# Replacements in a minibinder against a Planctomycetota alpha/beta hydrolase

The surface that the binder covered on this alpha/beta hydrolase family protein from Planctomycetota was made mostly of loops. It mixed lysines and arginines with prolines, small polar residues and an aromatic patch. The 70-residue minibinder met it mainly through its third and fourth helices. All structures and changes in binding described here were computed, and none was measured.

Target sequence: MSAPKIHFDGNRKRSKWTFAFAHGAGSGMRNEFMDAFTAGLVELGFLVARFEFPYMEQRGITGRRRPPDKEPVLLDAWRAVIGELGPERLVIGGKSMGGRMATMIADEMGVAACICLGYPFHPSGKPADLRLEPVQKIETPTLILQGTLDTFGDKKEVEGFTLSPSVTVQFLREGDHSFQPPRNSERTRESNWDHCVKQIHKFVFELMPVV

Starting binder: VEIEEVLSALPPSTNLYKLVKQWKEDNGKTTMTIDEFEDLVLKALELEEDDNEEREEQYYELFVSFWDSQ

Backbone model:
Amino acid sequence: MSAPKIHFDGNRKRSKWTFAFAHGAGSGMRNEFMDAFTAGLVELGFLVARFEFPYMEQRGITGRRRPPDKEPVLLDAWRAVIGELGPERLVIGGKSMGGRMATMIADEMGVAACICLGYPFHPSGKPADLRLEPVQKIETPTLILQGTLDTFGDKKEVEGFTLSPSVTVQFLREGDHSFQPPRNSERTRESNWDHCVKQIHKFVFELMPVV
Amino acid sequence: VEIEEVLSALPPSTNLYKLVKQWKEDNGKTTMTIDEFEDLVLKALELEEDDNEEREEQYYELFVSFWDSQ
């Protein structure tokens, strides 16, 4: 019912682009992953707007873990945030669940672009239970950043999907669902995250040149 | 909710697997209600350490796969 509280990072007067950034199912808007992407995007000139879905806000109040909200509630939270920010020069996206929900409302809300960090194509352990429709029909320019070893949809699986022409998929070499590589990799989680931040910036710039 | 479908989707080392397997043995059934499954998911989540985000997403995505059949 009530709109999520929006937390801003960056400079509202100087930033031309806003990135509305939703959390994944298991953690709220403030963790190592979310903070690193926020800081990186702010460094590249984005205003970053973070919020928590109702179940996560409630978890912060009570200290008790909860299952996520049902899809209509998650989508309504996204609609409220986008309504408050306005869709002009707005990029929406998120980690996993948050990004998937963004793909479901991007077209209706008229936002500039959509970003998903680790799209959950299927539950881990149930590869036949696919969630393809939103990313097969989306017309909003969409970037999916996916770890090659992501158990919710690895590179081999994802290369076999037919997705909307508006969707670009880029893989993080050796990354899991949070882009963490194996212990013996020459890559680090942080280098994968830095790469993702740069690819988000490039994607937005190439589709919408600075005016 | 088919119990063997849940067990086949989870690594045996996970808290949720252990809880569902124990529930199966205690109740002698092949199915549980979605409310019964949700209760076990909540119990498993309370057993997880705070920084196990991927495990919590695993439980969420699995729970939703049964929930969407409502």

In the starting model, binder helix 3 lay against the target's R65, R66 and P67. Helix 4 ran from target S27 past S96 toward F152 and R131, while helix 1 touched target K126. Each mutant was made from the best design so far and compared with it.

## L45->V

This replacement was predicted to bind better. L45, in binder helix 3, had packed on target R65 and made a backbone hydrogen bond to it, and the shorter valine kept only the packing. Elsewhere, binder E57 gained a salt bridge with target K95, and binder Y60 gained packing and a hydrogen bond with target R66. Binder contacts with target G24, A25 and H177 were lost. The smaller side chain may have let the binder settle differently. V45 was carried forward.

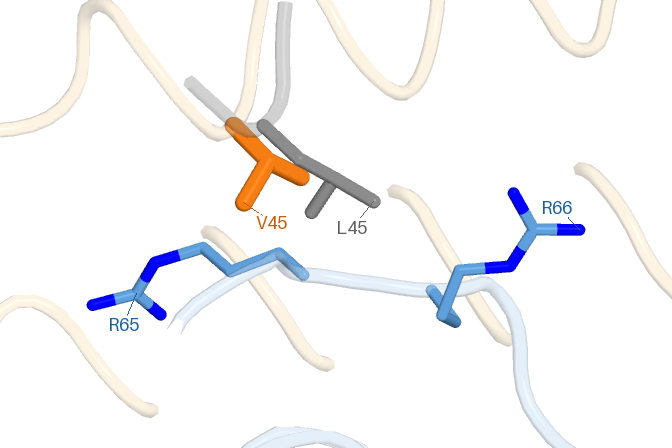
L45->V beside target R65 and R66, with the old side chain gray, the new one orange and target residues blue. Dashes in these pictures mark polar contacts in a single prediction; the text counts only contacts that most of the models share.

## E57->K/Q58->E

Computed binding went down sharply, and the mutant could not be placed reliably on the target. In binder helix 4, E57 had formed a salt bridge with target K95 and hydrogen bonds with S96 and H177, whereas Q58 only grazed target S124 and F152. A lysine facing K95 was the likelier cause, although the two replacements were not separated.

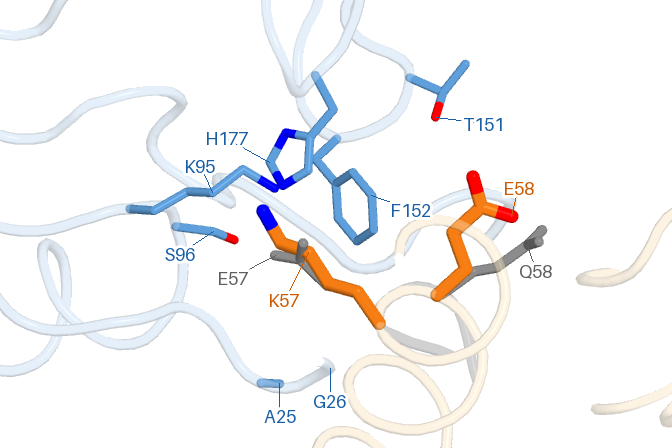
E57->K/Q58->E laid onto the earlier design's pose, near target K95, S96, F152 and H177.

## E5->D/E54->A

The pair was predicted to be neutral and was not kept. Binder E5, in helix 1, had packed on target K126 and formed a salt bridge with it, and E54, in helix 4, had hydrogen-bonded to target S178. Neither shorter side chain held a lasting contact, which suggested that these interactions contributed little.

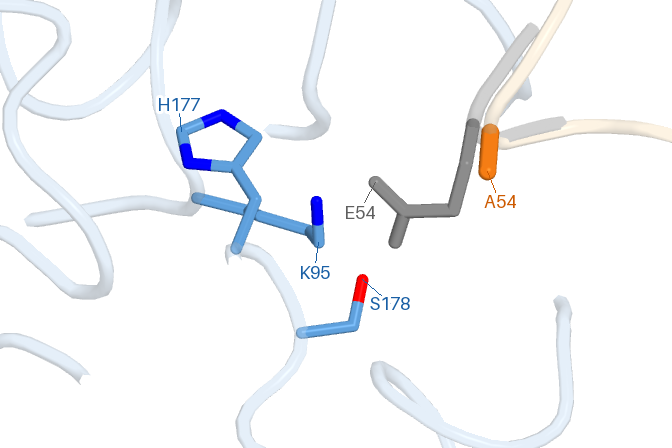
E54->A beside target K95, H177 and S178.

## Y60->Q/V64->Y

This mutant was predicted to bind far more weakly, with no dependable model of the complex. The ring of binder Y60 had lain against target A25, G26 and R66 through P68, with a hydrogen bond to the R66 backbone. V64, a turn further along helix 4, had just brushed target P68. Glutamine may have left the ring's space poorly filled, or the new tyrosine may have crowded the loop.

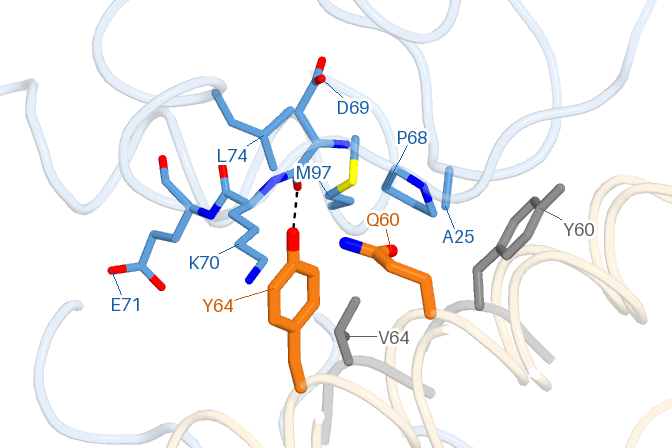
Y60->Q/V64->Y near target A25, P68, D69, K70 and M97.

## L42->M/W67->L

Affinity was expected to stay about the same, so neither replacement was kept. In binder helix 3, M42 retained leucine's packing on target R66 and P67 and also reached R65. Late in helix 4, L67 touched only target K70, where tryptophan had covered P68 through K70, and binder Y60 stopped packing on target R66. The gains and losses may have cancelled.

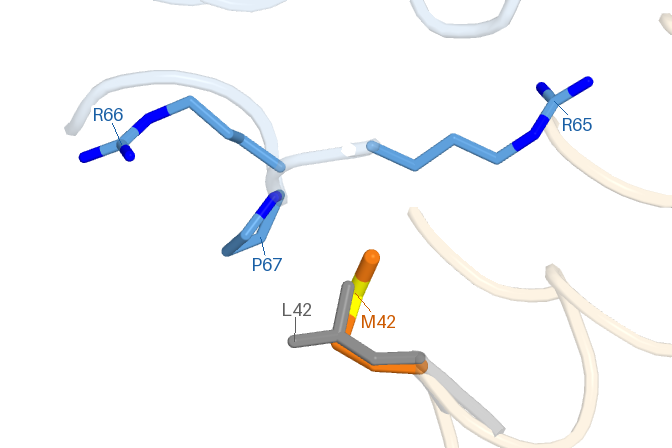
L42->M against target R65, R66 and P67.

## Q58->E/Y60->F

Together, these replacements were expected to enhance affinity. Binder E58 packed on target F152, which glutamine had only skimmed. F60 lost tyrosine's hydrogen bond and its contact with target G26 but stayed against A25 and R66 through P68, suggesting that the ring mattered more than the hydroxyl. Binder E38 left target P67.

Both replacements were carried forward, with neither individually credited. The tolerance of E58 here pointed further toward K57 as the cause of the earlier predicted loss.

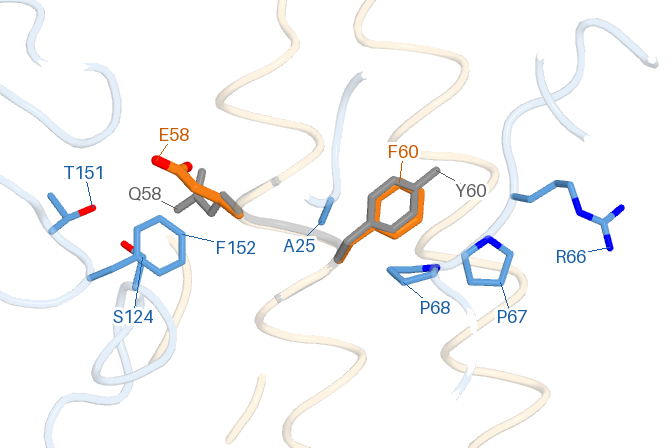
Q58->E/Y60->F among target A25, R66, P67, P68, S124 and F152.

## D50->H/L62->Q

The prediction was strongly deleterious, and no trustworthy binding arrangement emerged. Binder D50, in the loop before helix 4, had no stable target contact by this stage, while L62, within that helix, packed on target K126. Losing the nonpolar leucine or disturbing the loop could have mattered, but the contacts did not account for so large a drop.

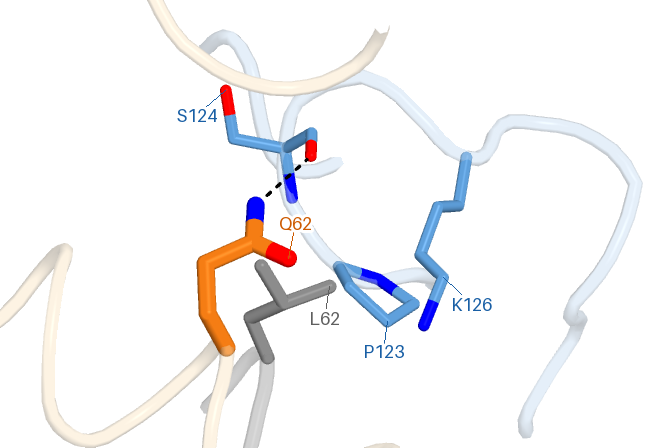
L62->Q near target P123, S124 and K126.

## E49->M/E58->R

Computed binding fell steeply, leaving the binder's position uncertain. Binder loop residue E49 had held no persistent contact, and E58 had packed on target F152. The pair removed two negative charges and added a positive one, plausibly a poor match for a site rich in lysine and arginine. The bulk of R58 may also have interfered.

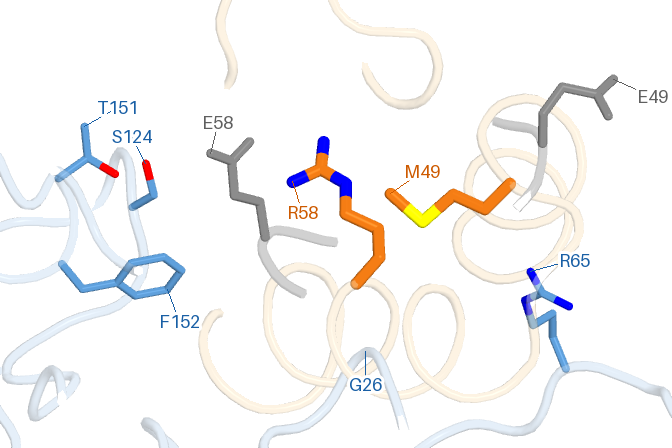
E49->M/E58->R laid onto the earlier design's pose, near target R65, S124, T151 and F152.

## E57->Q/W67->T

This mutant was predicted to bind worse. Binder Q57 preserved the hydrogen bonds to target S96 and H177 but, being uncharged, lost the salt bridge with K95. T67 gave up tryptophan's packing on target D69 and K70. Binder E56 also lost its salt bridge with target R59, while E38 regained P67. Either replacement could have been responsible.

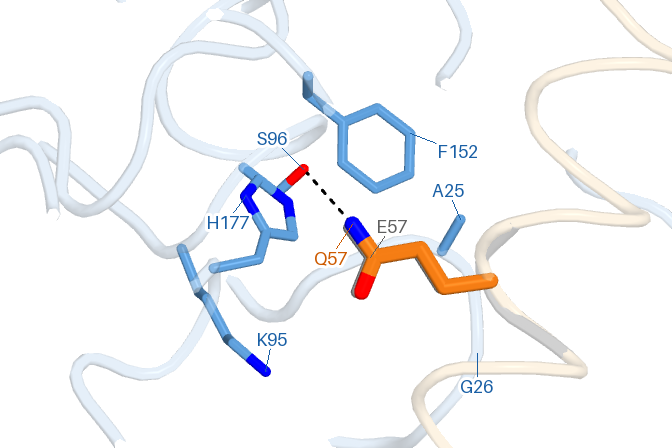
E57->Q beside target K95, S96 and H177.

## V45->Y/W67->Q

These replacements were expected to reduce affinity. Binder Y45 packed on target P67 and P68 instead of R65, and Q67 scarcely reached target K70. Binder E57 lost target K95 and H177, and L42 lost R66. New binder contacts formed, from E38 to target K70, E48 to R65 and E53 to K95, but apparently did not compensate. The large ring at position 45 may have pushed the binder out of register.

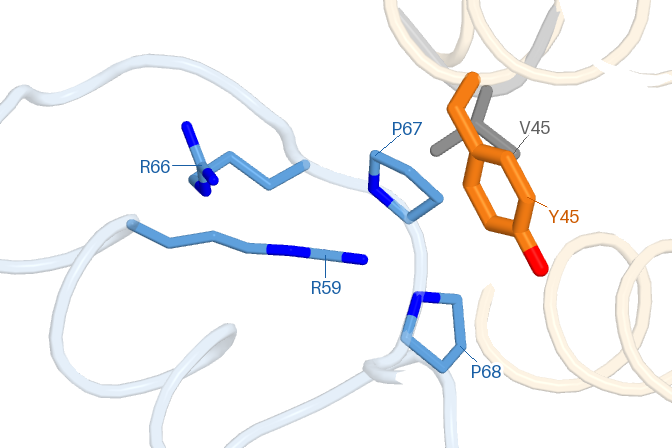
V45->Y near target R59, R66, P67 and P68, with the old binder laid onto the new pose.

## E53->D/E54->N

The mutant was predicted to bind more tightly. Early in binder helix 4, D53 kept glutamate's hydrogen bond to target S27, added another to its backbone, and formed a salt bridge with K95. Binder E54 had been bridging to K95 and hydrogen-bonding to S178. N54 gave up the bridge but hydrogen-bonded to both target D176 and S178. Binder E38 returned to target P67.

A neutral amide probably suited the acidic D176 while the neighboring aspartate took over K95. Both were carried forward.

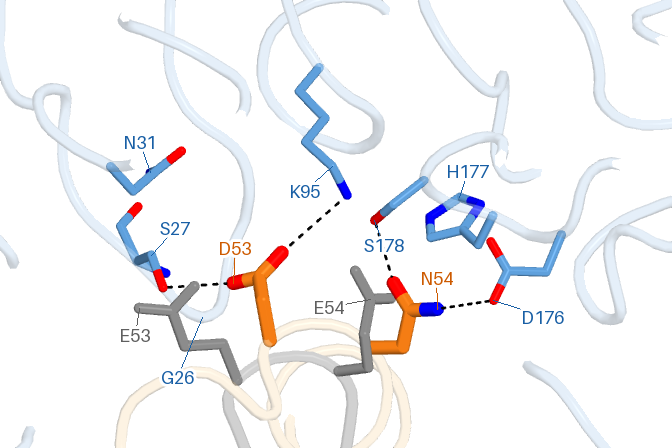
E53->D/E54->N among target S27, K95, D176 and S178.

## L42->I/E58->D

Computed binding went down with this conservative pair. Binder I42 packed on target R66 and P67, as leucine had. D58 still met target F152 but no longer reached S124. The shorter reach may have mattered, as may the lower helix propensity of both new residues.

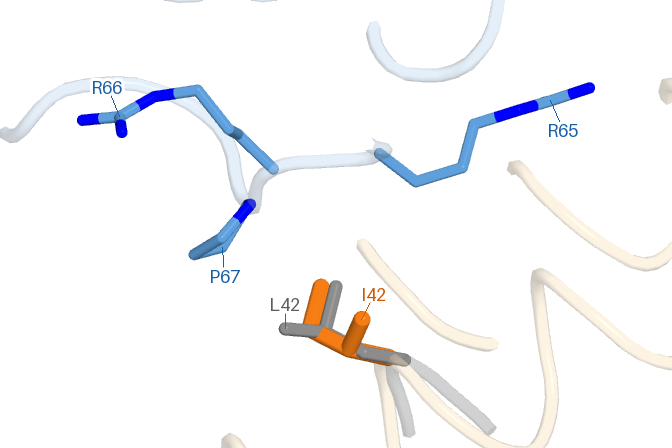
L42->I against target R65, R66 and P67.

## S69->K

This replacement was predicted to make little difference and was set aside. At the end of binder helix 4, serine had made no regular target contact. Lysine formed a salt bridge with target D129 but also came close to K126, so attraction and repulsion may have offset each other.

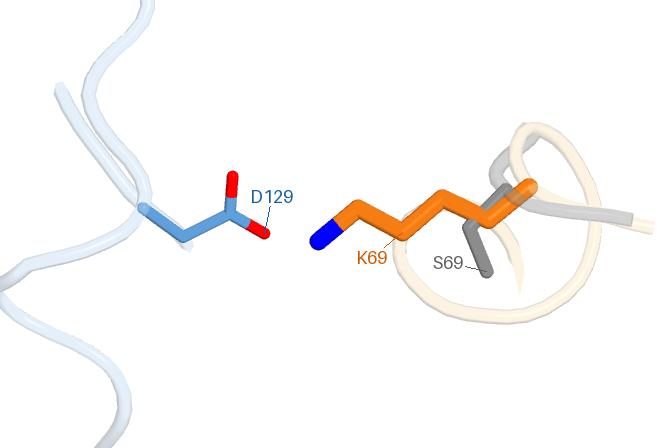
S69->K beside target D129.

## E57->Q/E61->W

The mutant was predicted to bind much worse, and its placement was unreliable. Binder E57 had engaged target K95, S96 and H177, and E61, a helical turn away, had paired with target R131 and packed on F152. The replacements removed both charges and added a bulky ring. Since the earlier mutant containing Q57 had still docked, W61 probably added to the damage.

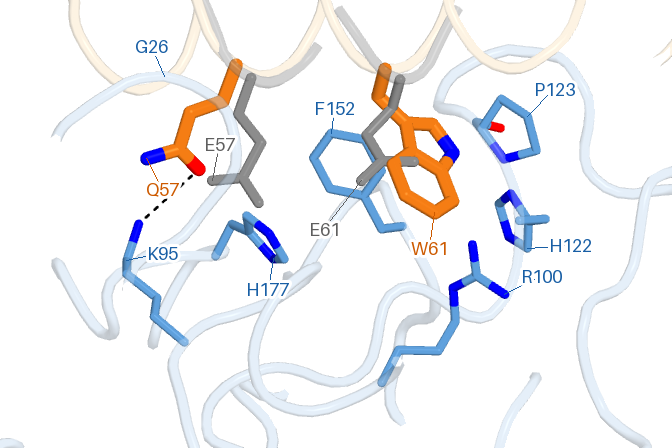
E57->Q/E61->W near target K95, R100, P123, F152 and H177.

## E61->K

On its own, this replacement was expected to reduce affinity greatly, and it yielded no credible complex. Binder E61 had supplied the negative partner for target R131, beside F152. Lysine would put like charges together there. Along with the tryptophan mutant, this suggested that the position needed an acid.

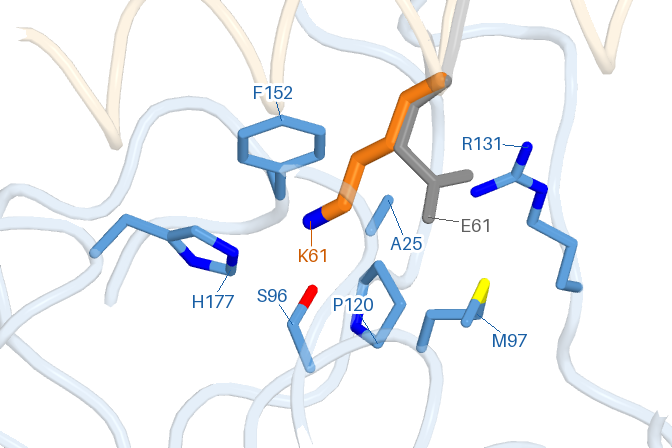
E61->K laid onto the earlier design's pose, near target M97, P120, R131 and F152.

## F63->Y/W67->R

The pair was predicted to be beneficial. Binder Y63 packed on target P67, as phenylalanine had. R67 kept tryptophan's packing on target K70 and hydrogen-bonded to the backbone of P68 and D69, while binder S65 lost its hydrogen bond to target K126. Arginine's long chain and hydrogen-bond donors seemed well suited to this loop, though its effect was not isolated. Both replacements were kept.

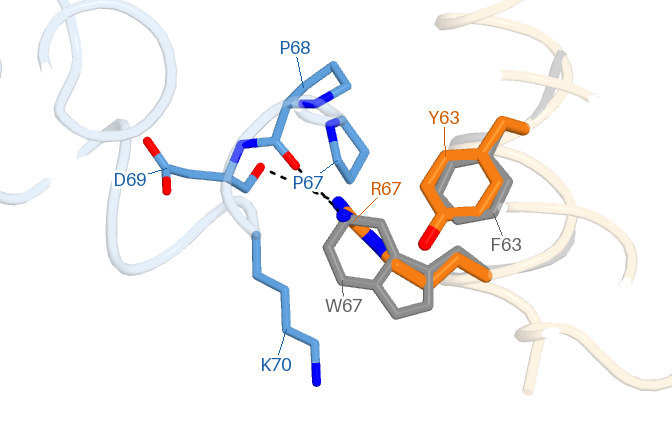
F63->Y/W67->R along target P67, P68, D69 and K70.

## The final design

The best design overall carried L45->V/E53->D/E54->N/Q58->E/Y60->F/F63->Y/W67->R. It was predicted to bind far better than the starting design, and its interface was modelled with confidence.

Final binder: VEIEEVLSALPPSTNLYKLVKQWKEDNGKTTMTIDEFEDLVLKAVELEEDDNDNREEEYFELYVSFRDSQ

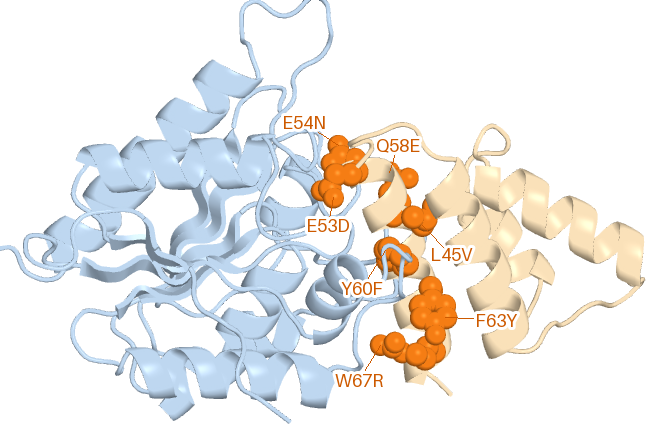
The whole final complex, with the target pale blue, the binder pale orange and side chains that differ from the start as orange spheres.

## What the predictions favored

Binder helix 4 carried most of the interface. The predictions favored glutamate at binder position 61 for target R131 and at 57 for target K95 and H177. The clearest single result was for E61. Nearby, they favored binder D53 for target S27 and K95, together with a neutral N54 for target D176 and S178, and E58 against target S124 and F152.

Along the target's R65 to K70 loop, the favored binder residues were a compact valine at 45, leucine or possibly methionine at 42, aromatic rings at 60 and 63, and an arginine at 67 that could reach the backbone. Binder L62, against target K126, also appeared worth keeping.

The predictions argued against positive charges at binder positions 57, 58 and 61, bulky rings at 45, 61 and 64, and losing the ring at 60. Most of these warnings came from paired replacements and were therefore tentative. Gaining or losing salt bridges at the rim, as at binder positions 5 and 69, made little predicted difference.